# Reading a nanobody interface with LpqN, mutation by mutation

The target is lipoprotein LpqN, from Mycobacteriaceae: MTTTPRTRNLAAVTLLVTALAATACDHQVGVPSASSSAPAVLAPPTPPTTTSKASSTPAKAPQQPLDYTRLLLEGRDISSATDTYTAQPATPNPGTKTGAEVLLVNSDQTKAVNILLAALPDPAAAPSALQEAQANLATAVTGGQPQPFPVGSGGTVVSGTSPDGTKSVTVLLFTEGAALARIEFDGVPGQPAVRDFVTNVGQKQDIALRVGLGTTNGPA

The starting nanobody, numbered sequentially along its chain: QVQLQESGGGLVQAGGSLRLSCAASGSTISTYITGWYRQAPGKQRELLASITSKGDTYYADSVKDRFTISRDNAKNTVYLQINSLKPEDTAVYYCNSLIIGSRRGPSSYWGQGTQVTVSS

Co-folded model of the target and the binder:
Amino acid sequence: MTTTPRTRNLAAVTLLVTALAATACDHQVGVPSASSSAPAVLAPPTPPTTTSKASSTPAKAPQQPLDYTRLLLEGRDISSATDTYTAQPATPNPGTKTGAEVLLVNSDQTKAVNILLAALPDPAAAPSALQEAQANLATAVTGGQPQPFPVGSGGTVVSGTSPDGTKSVTVLLFTEGAALARIEFDGVPGQPAVRDFVTNVGQKQDIALRVGLGTTNGPA
Amino acid sequence: QVQLQESGGGLVQAGGSLRLSCAASGSTISTYITGWYRQAPGKQRELLASITSKGDTYYADSVKDRFTISRDNAKNTVYLQINSLKPEDTAVYYCNSLIIGSRRGPSSYWGQGTQVTVSS
Repeated sequence: MTTTPRTRNLAAVTLLVTALAATACDHQVGVPSASSSAPAVLAPPTPPTTTSKASSTPAKAPQQPLDYTRLLLEGRDISSATDTYTAQPATPNPGTKTGAEVLLVNSDQTKAVNILLAALPDPAAAPSALQEAQANLATAVTGGQPQPFPVGSGGTVVSGTSPDGTKSVTVLLFTEGAALARIEFDGVPGQPAVRDFVTNVGQKQDIALRVGLGTTNGPA
Repeated sequence: QVQLQESGGGLVQAGGSLRLSCAASGSTISTYITGWYRQAPGKQRELLASITSKGDTYYADSVKDRFTISRDNAKNTVYLQINSLKPEDTAVYYCNSLIIGSRRGPSSYWGQGTQVTVSS
């Protein structure tokens, strides 16, 4: 791996999407078309239409939609010799919003890590998105106050219990570029997630976002 | 969906013992973390003991010398043996079955509770 070449799944670019065919191009106002009356002939259509379209190579390929599921941590990223986590199948675009979500559960099912990544329209939206996520923390955790945390931009952590009192809960929020991350750490009562574990998981997820969101340059 | 029914409560003299049962139906109790809680009037509900799907146990410091949680998978039931009872143990006792990490549907289920009253 060239210092940068990771074993990445570059395949995402293989689908030189026909979508392109959709655009501009054909959205002629009032698309009459011409319907078509024309092309009964085998000769290449003299209408330069096809030629025009064929020759109109996009000056710059549109940025492909990023697959956020590839940015999620996997079980091996957060497992230790004594505590093995397995990721359940990731959910792309949860709630119809661009992003991804995964649940990782340890082998004895006493701890879980839920990672939600949400795409933002613009990095400038990050502060407002973070503020809204902070305002919603009480639906997941009670008995604590948000505190700054050294992960990503605007990293914020709160630890306490679930509203029904049955779980220890820690929620970490941060942004990286145009992504918001919410990581929830659940455990049995009396066993909150250790600060070092929260930090390690958060920093790994932040790195994955920083590397993957630079994809306009393409992961090589 | 699991349904839980507690039993075994009642009136007992200080120093006595009771065995509480949490019988599960609709699902296998060993797939859950099962906890015993109590709530005295005017007080917050508190966790007393729990048992994981693998059988690991937890006890609150206030009861760890007197209470024992166990599970009988054949009867689909979790027990709380409560010994050396004191008047301050008077409360409604609840069991709860918890799934850690559930994001869809309820993550826990409560029984209806059983009253324990300890007279001096």

Every structure here is a model, and every verdict on binding is a prediction drawn from the modeled interface, with nothing measured.

## CDR2 and the middle of CDR3

What happens when S53P puts a proline into the binder's CDR2? The candidate ranks far better than the starting design and becomes the incumbent. The serine only grazes target D108, and the proline has no steady contact at all. The pose shifts, however: binder I33 now rests against target T110, while binder R103 leaves target N114. Proline restricts the backbone, so it may help by shaping CDR2, though the contacts alone do not explain so large a gain.

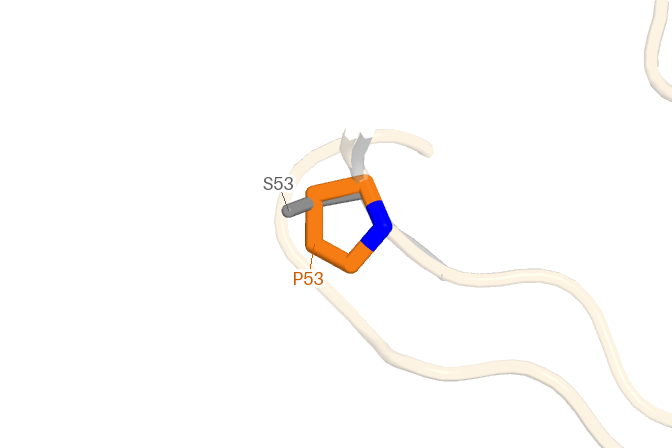
S53P, with the old side chain in gray and the new one in orange; target residues are blue in the close-ups, but none is near enough to appear here. Here and below, any dashes link polar atoms that lie close in one sampled model; the text counts only contacts that most of the models share.

How does an aromatic ring fare in CDR3, with I100F? It is predicted to be harmless but no improvement, so the incumbent stays. The isoleucine lies against target Q109, T110, K111, A112, K167 and G187, where a loop meets the neighboring strands. Phenylalanine keeps these and also reaches target V105 and D186, but the pose shifts and binder L98 loses target T166. The site seems to have room for a ring, with the gains perhaps offset by that loss.

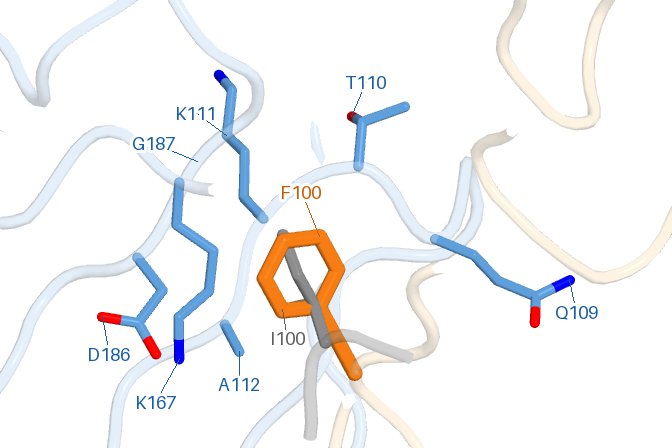
I100F beside target Q109, T110, K111, A112, K167, D186 and G187.

What comes of pairing T52Q in CDR2 with R103L in CDR3? This candidate is inferior by the score and is set aside. In a shifted pose, binder position 52 trades target T110 for V188. The binder's R103 had hydrogen-bonded to target Q88 and lain against both Q88 and L103, whereas its replacement only brushes Q88. A leucine side chain cannot hydrogen-bond, which may be part of the cost, but the effects of the two mutations cannot be separated.

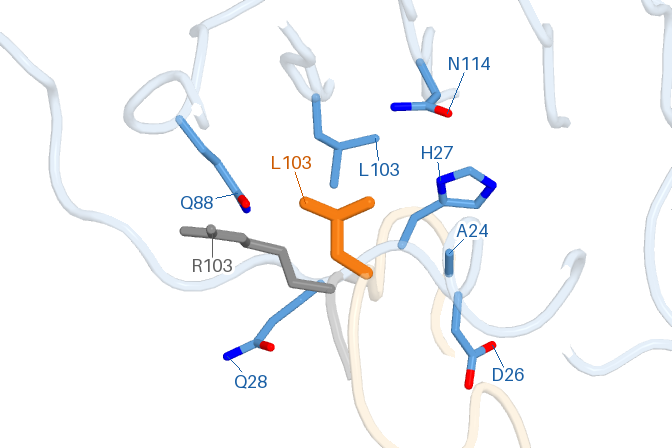
R103L among target residues including Q88, L103 and N114.

What does a proline do in CDR3, with L98P? The mutation is predicted to be very harmful, and no reliable pose emerges. In the incumbent, the leucine sits against target T166 and K167, whose side chains offer nonpolar carbon despite their polar groups. Proline has less reach, lacks a backbone NH and constrains the loop, so it could plausibly spoil both the packing and the shape of CDR3.

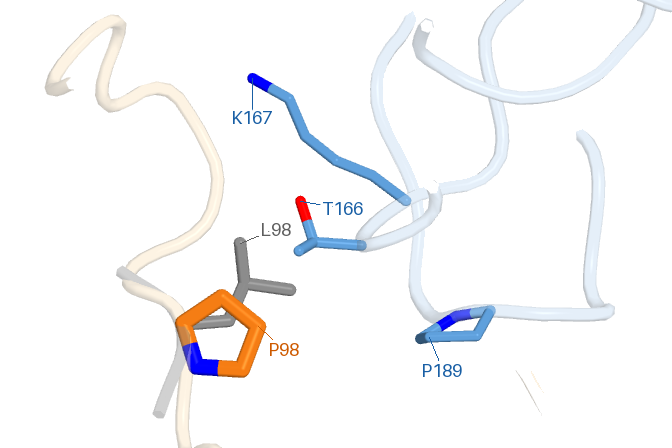
L98P with target T166, K167 and P189.

What if I100V shortens the binder's side chain by one carbon? The candidate ranks far worse. It adopts a different pose, in which valine touches target T110, K111, A112 and D186 but misses Q109, K167 and G187. Since phenylalanine is tolerated here and valine is not, hydrophobic character alone seems insufficient: the side chain apparently also needs enough bulk to span the patch.

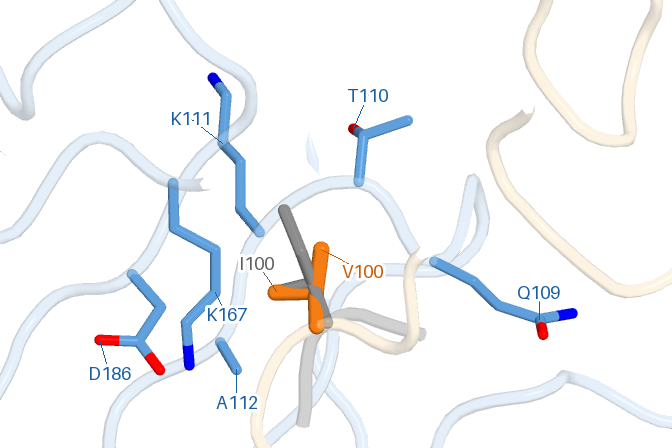
I100V near target Q109, T110, K111, A112, K167 and D186.

One step along CDR3, what is the effect of G101L? By the score it is greatly inferior, and the model cannot place the binder with confidence. The glycine lies just within reach of target Q88, L103, V105 and A112. Those mostly nonpolar neighbors might seem to invite a leucine, but there may be no space for one, or the loop may need backbone angles that glycine adopts most easily.

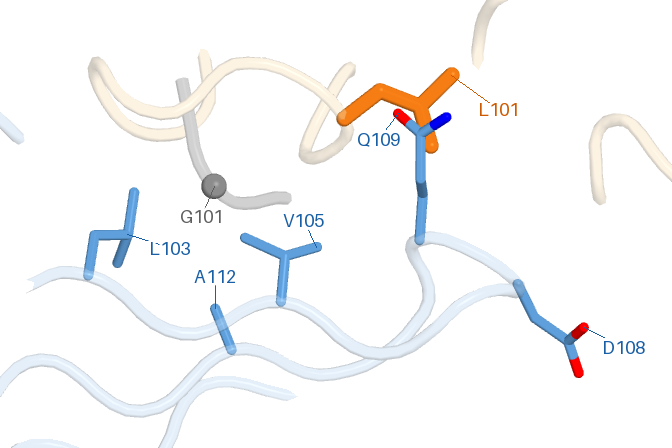
G101L with target L103, V105, D108, Q109 and A112.

## CDR1 and the length of CDR3

How does the same isoleucine-to-valine change play out in CDR1, with I33V? The candidate ranks about level with the incumbent, which is retained. Isoleucine touches target T110 and V188, which belong to separate loops, and valine keeps only V188 as the pose shifts. The T110 contact thus looks dispensable, even though it appeared alongside the large gain from S53P.

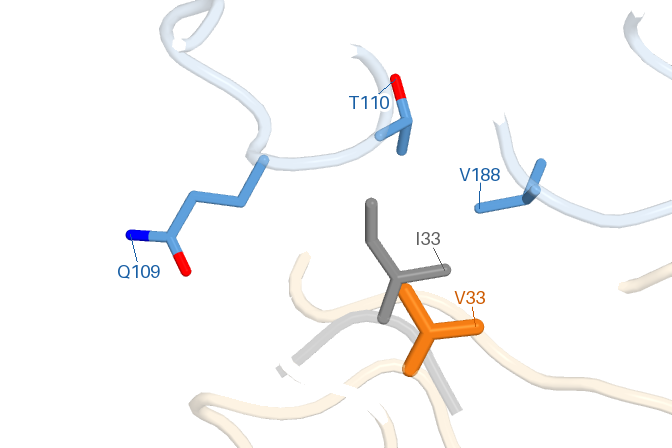
I33V next to target Q109, T110 and V188.

Back in CDR3, what does the small, polar serine of I100S bring? It is predicted to be very harmful and yields no trustworthy pose. Serine has little carbon with which to replace the isoleucine's packing against target Q109 through A112, K167 and G187. This agrees with the valine result and suggests that the position needs a substantial nonpolar side chain.

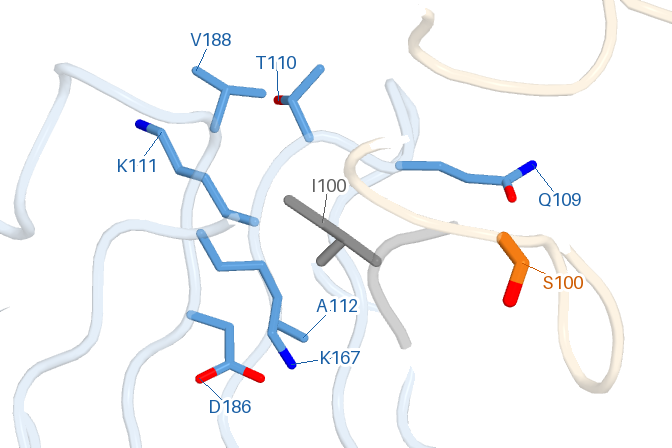
I100S with target Q109, T110, K111, A112, K167, D186 and V188.

What follows when I99R places a charge in CDR3? The mutation is predicted to be helpful, and this candidate takes over as the incumbent. The isoleucine has no lasting contact with the target, while the longer arginine lies against target Q109. As the pose shifts, binder T52 meets target V188, binder P53 meets target T110, and the backbone of binder I100 hydrogen-bonds to that of target Q109. No salt bridge appears for the arginine, so the benefit may come from its reach and the reseating of the binder.

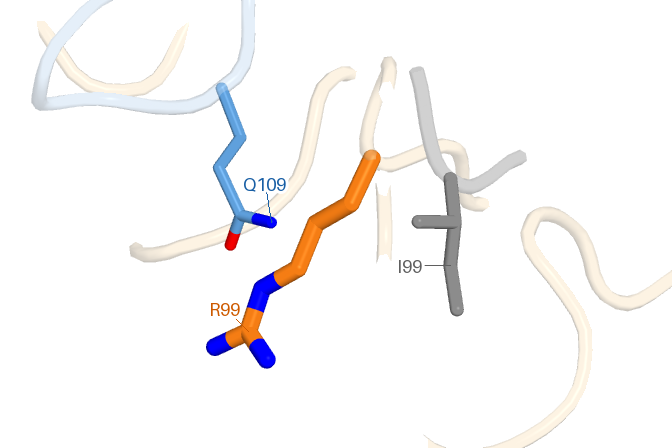
I99R beside target Q109.

On this new background, how do I100F and G105E perform together in CDR3? The pair is superior by the score, and both mutations are carried forward. Phenylalanine keeps the isoleucine's contacts, including the backbone pairing with target Q109, and adds packing and further hydrogen bonding with that residue. Binder position 105 has no steady target contact as either glycine or glutamate. Elsewhere, binder K54 reaches target D108 and binder R104 hydrogen-bonds to target N114, while binder R103 stops resting on target Q88. Since I100F alone made no difference earlier, the gain could come from G105E, from the combination, or from the ring working better beside R99.

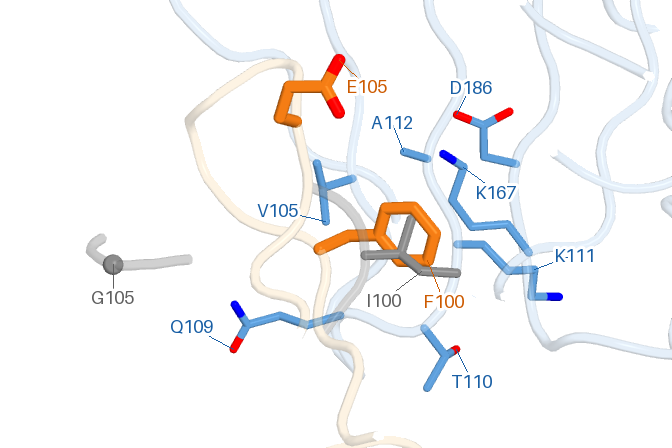
I100F and G105E, with target V105, Q109, T110, K111, A112, K167 and D186.

At the base of CDR3, what does N96M change? It is predicted to be harmless, with no real gain, and is not kept. Asparagine only skims target T166, whereas the longer, nonpolar methionine settles against it. An added contact need not improve a design, perhaps because binder L98 and W110 already cover this threonine.

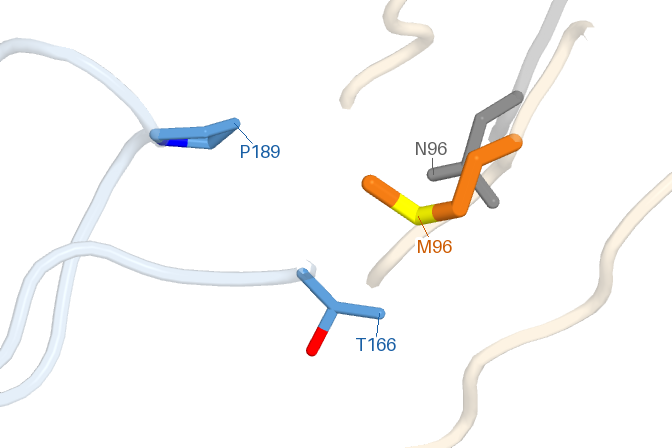
N96M near target T166 and P189.

What if F100I restores the isoleucine while P106T replaces a CDR3 proline? The candidate ranks worse than the incumbent. Isoleucine retains the backbone pairing with target Q109 but gives up the ring's additional interactions there, and threonine loses the proline's faint touch on target K167. The pose shifts, breaking the salt bridge from binder K54 to target D108 and the hydrogen bond from binder R104 to target N114. Either the smaller side chain or a looser loop could be responsible, as the mutations arrive together.

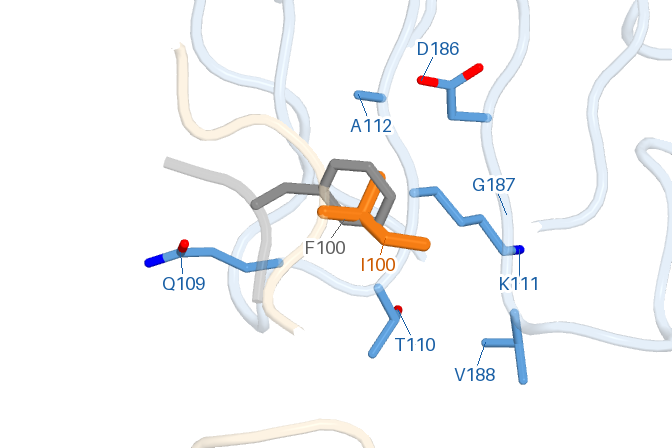
F100I with target Q109, T110, K111, A112, D186, G187 and V188.

And how does F100S fare at the same CDR3 position? It is far inferior by the score, with no dependable pose. Serine could in principle make the same backbone hydrogen bonds to target Q109, but it cannot cover the surface that the ring does. Serine fares badly on both backgrounds, which suggests that side-chain packing is what holds this part of the loop in place.

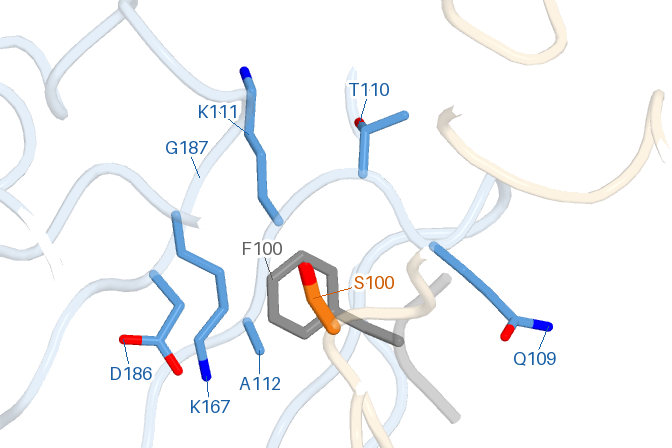
F100S among target Q109, T110, K111, A112, K167, D186 and G187.

## Outer positions of CDR3 and CDR2

What is the result of swapping a CDR3 charge for a hydrocarbon with R104L? The mutation is predicted to be harmful and is dropped. The arginine hydrogen-bonds to target N114 and forms salt bridges with target E184 and D186, despite the like charge of target R182 nearby. Leucine makes no steady contact, and binder Y58 and L98 lose target Q191 and K167, respectively. New contacts from binder N96, G101 and R103 to target T166, Q88 and T91, in that order, evidently do not compensate. This acidic stretch of strand appears to suit a long, positive side chain.

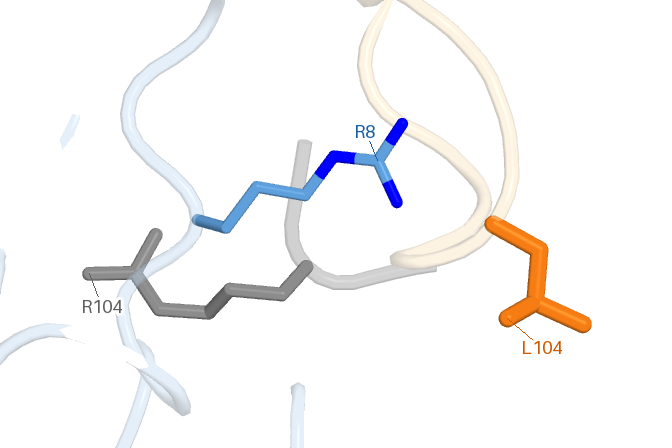
R104L, with target R8 drawn nearby.

What happens when Y58L exchanges a CDR2 ring for an aliphatic side chain? The candidate ranks about the same, leaving the incumbent in place. Tyrosine and leucine both lie against target G190 and Q191. This loop seems content with simple packing, with no evident need for the ring or its hydroxyl.

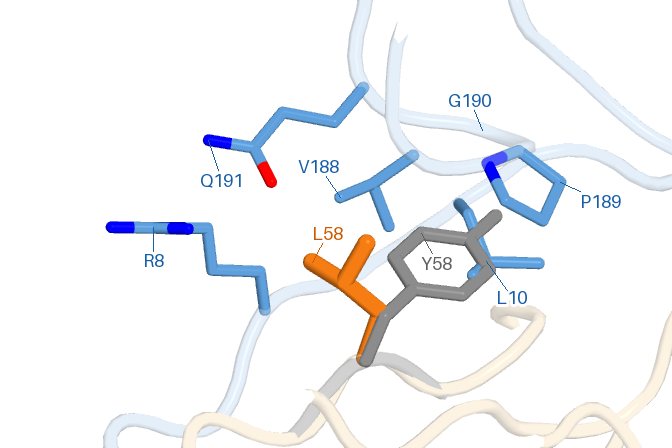
Y58L with target residues including V188, P189, G190 and Q191.

## The assembled interface

The best design carries S53P, I99R, I100F and G105E. It ranks far better than the start, and its interface is modeled with confidence.

Its sequence is: QVQLQESGGGLVQAGGSLRLSCAASGSTISTYITGWYRQAPGKQRELLASITPKGDTYYADSVKDRFTISRDNAKNTVYLQINSLKPEDTAVYYCNSLRFGSRREPSSYWGQGTQVTVSS

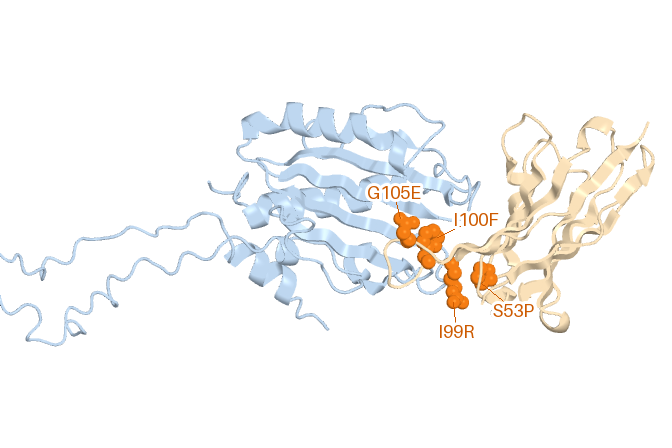
The final complex, with the target in pale blue, the binder in pale orange and the side chains that differ from the start as orange spheres.

The predictions favor an interface centered on CDR3. Binder position 100 needs a large hydrophobic side chain, phenylalanine or isoleucine, spread over target Q109 through A112, K167 and G187, and in the best design its backbone pairs with Q109. Around it, the models favor leucine at binder position 98 against target T166 and K167, arginine at 99 along target Q109, glycine at 101, and arginine at 104 facing target N114, E184 and D186. In CDR2 they favor proline at 53, beside the K54 that forms a salt bridge with target D108. Glutamate at binder position 105 is supported only in combination with F100.

Binder positions 33, 58 and 96 tolerate the substitutions tried, without predicted gain. The changes the predictions argue against are valine or serine at 100, proline at 98, and leucine at 101 or 104.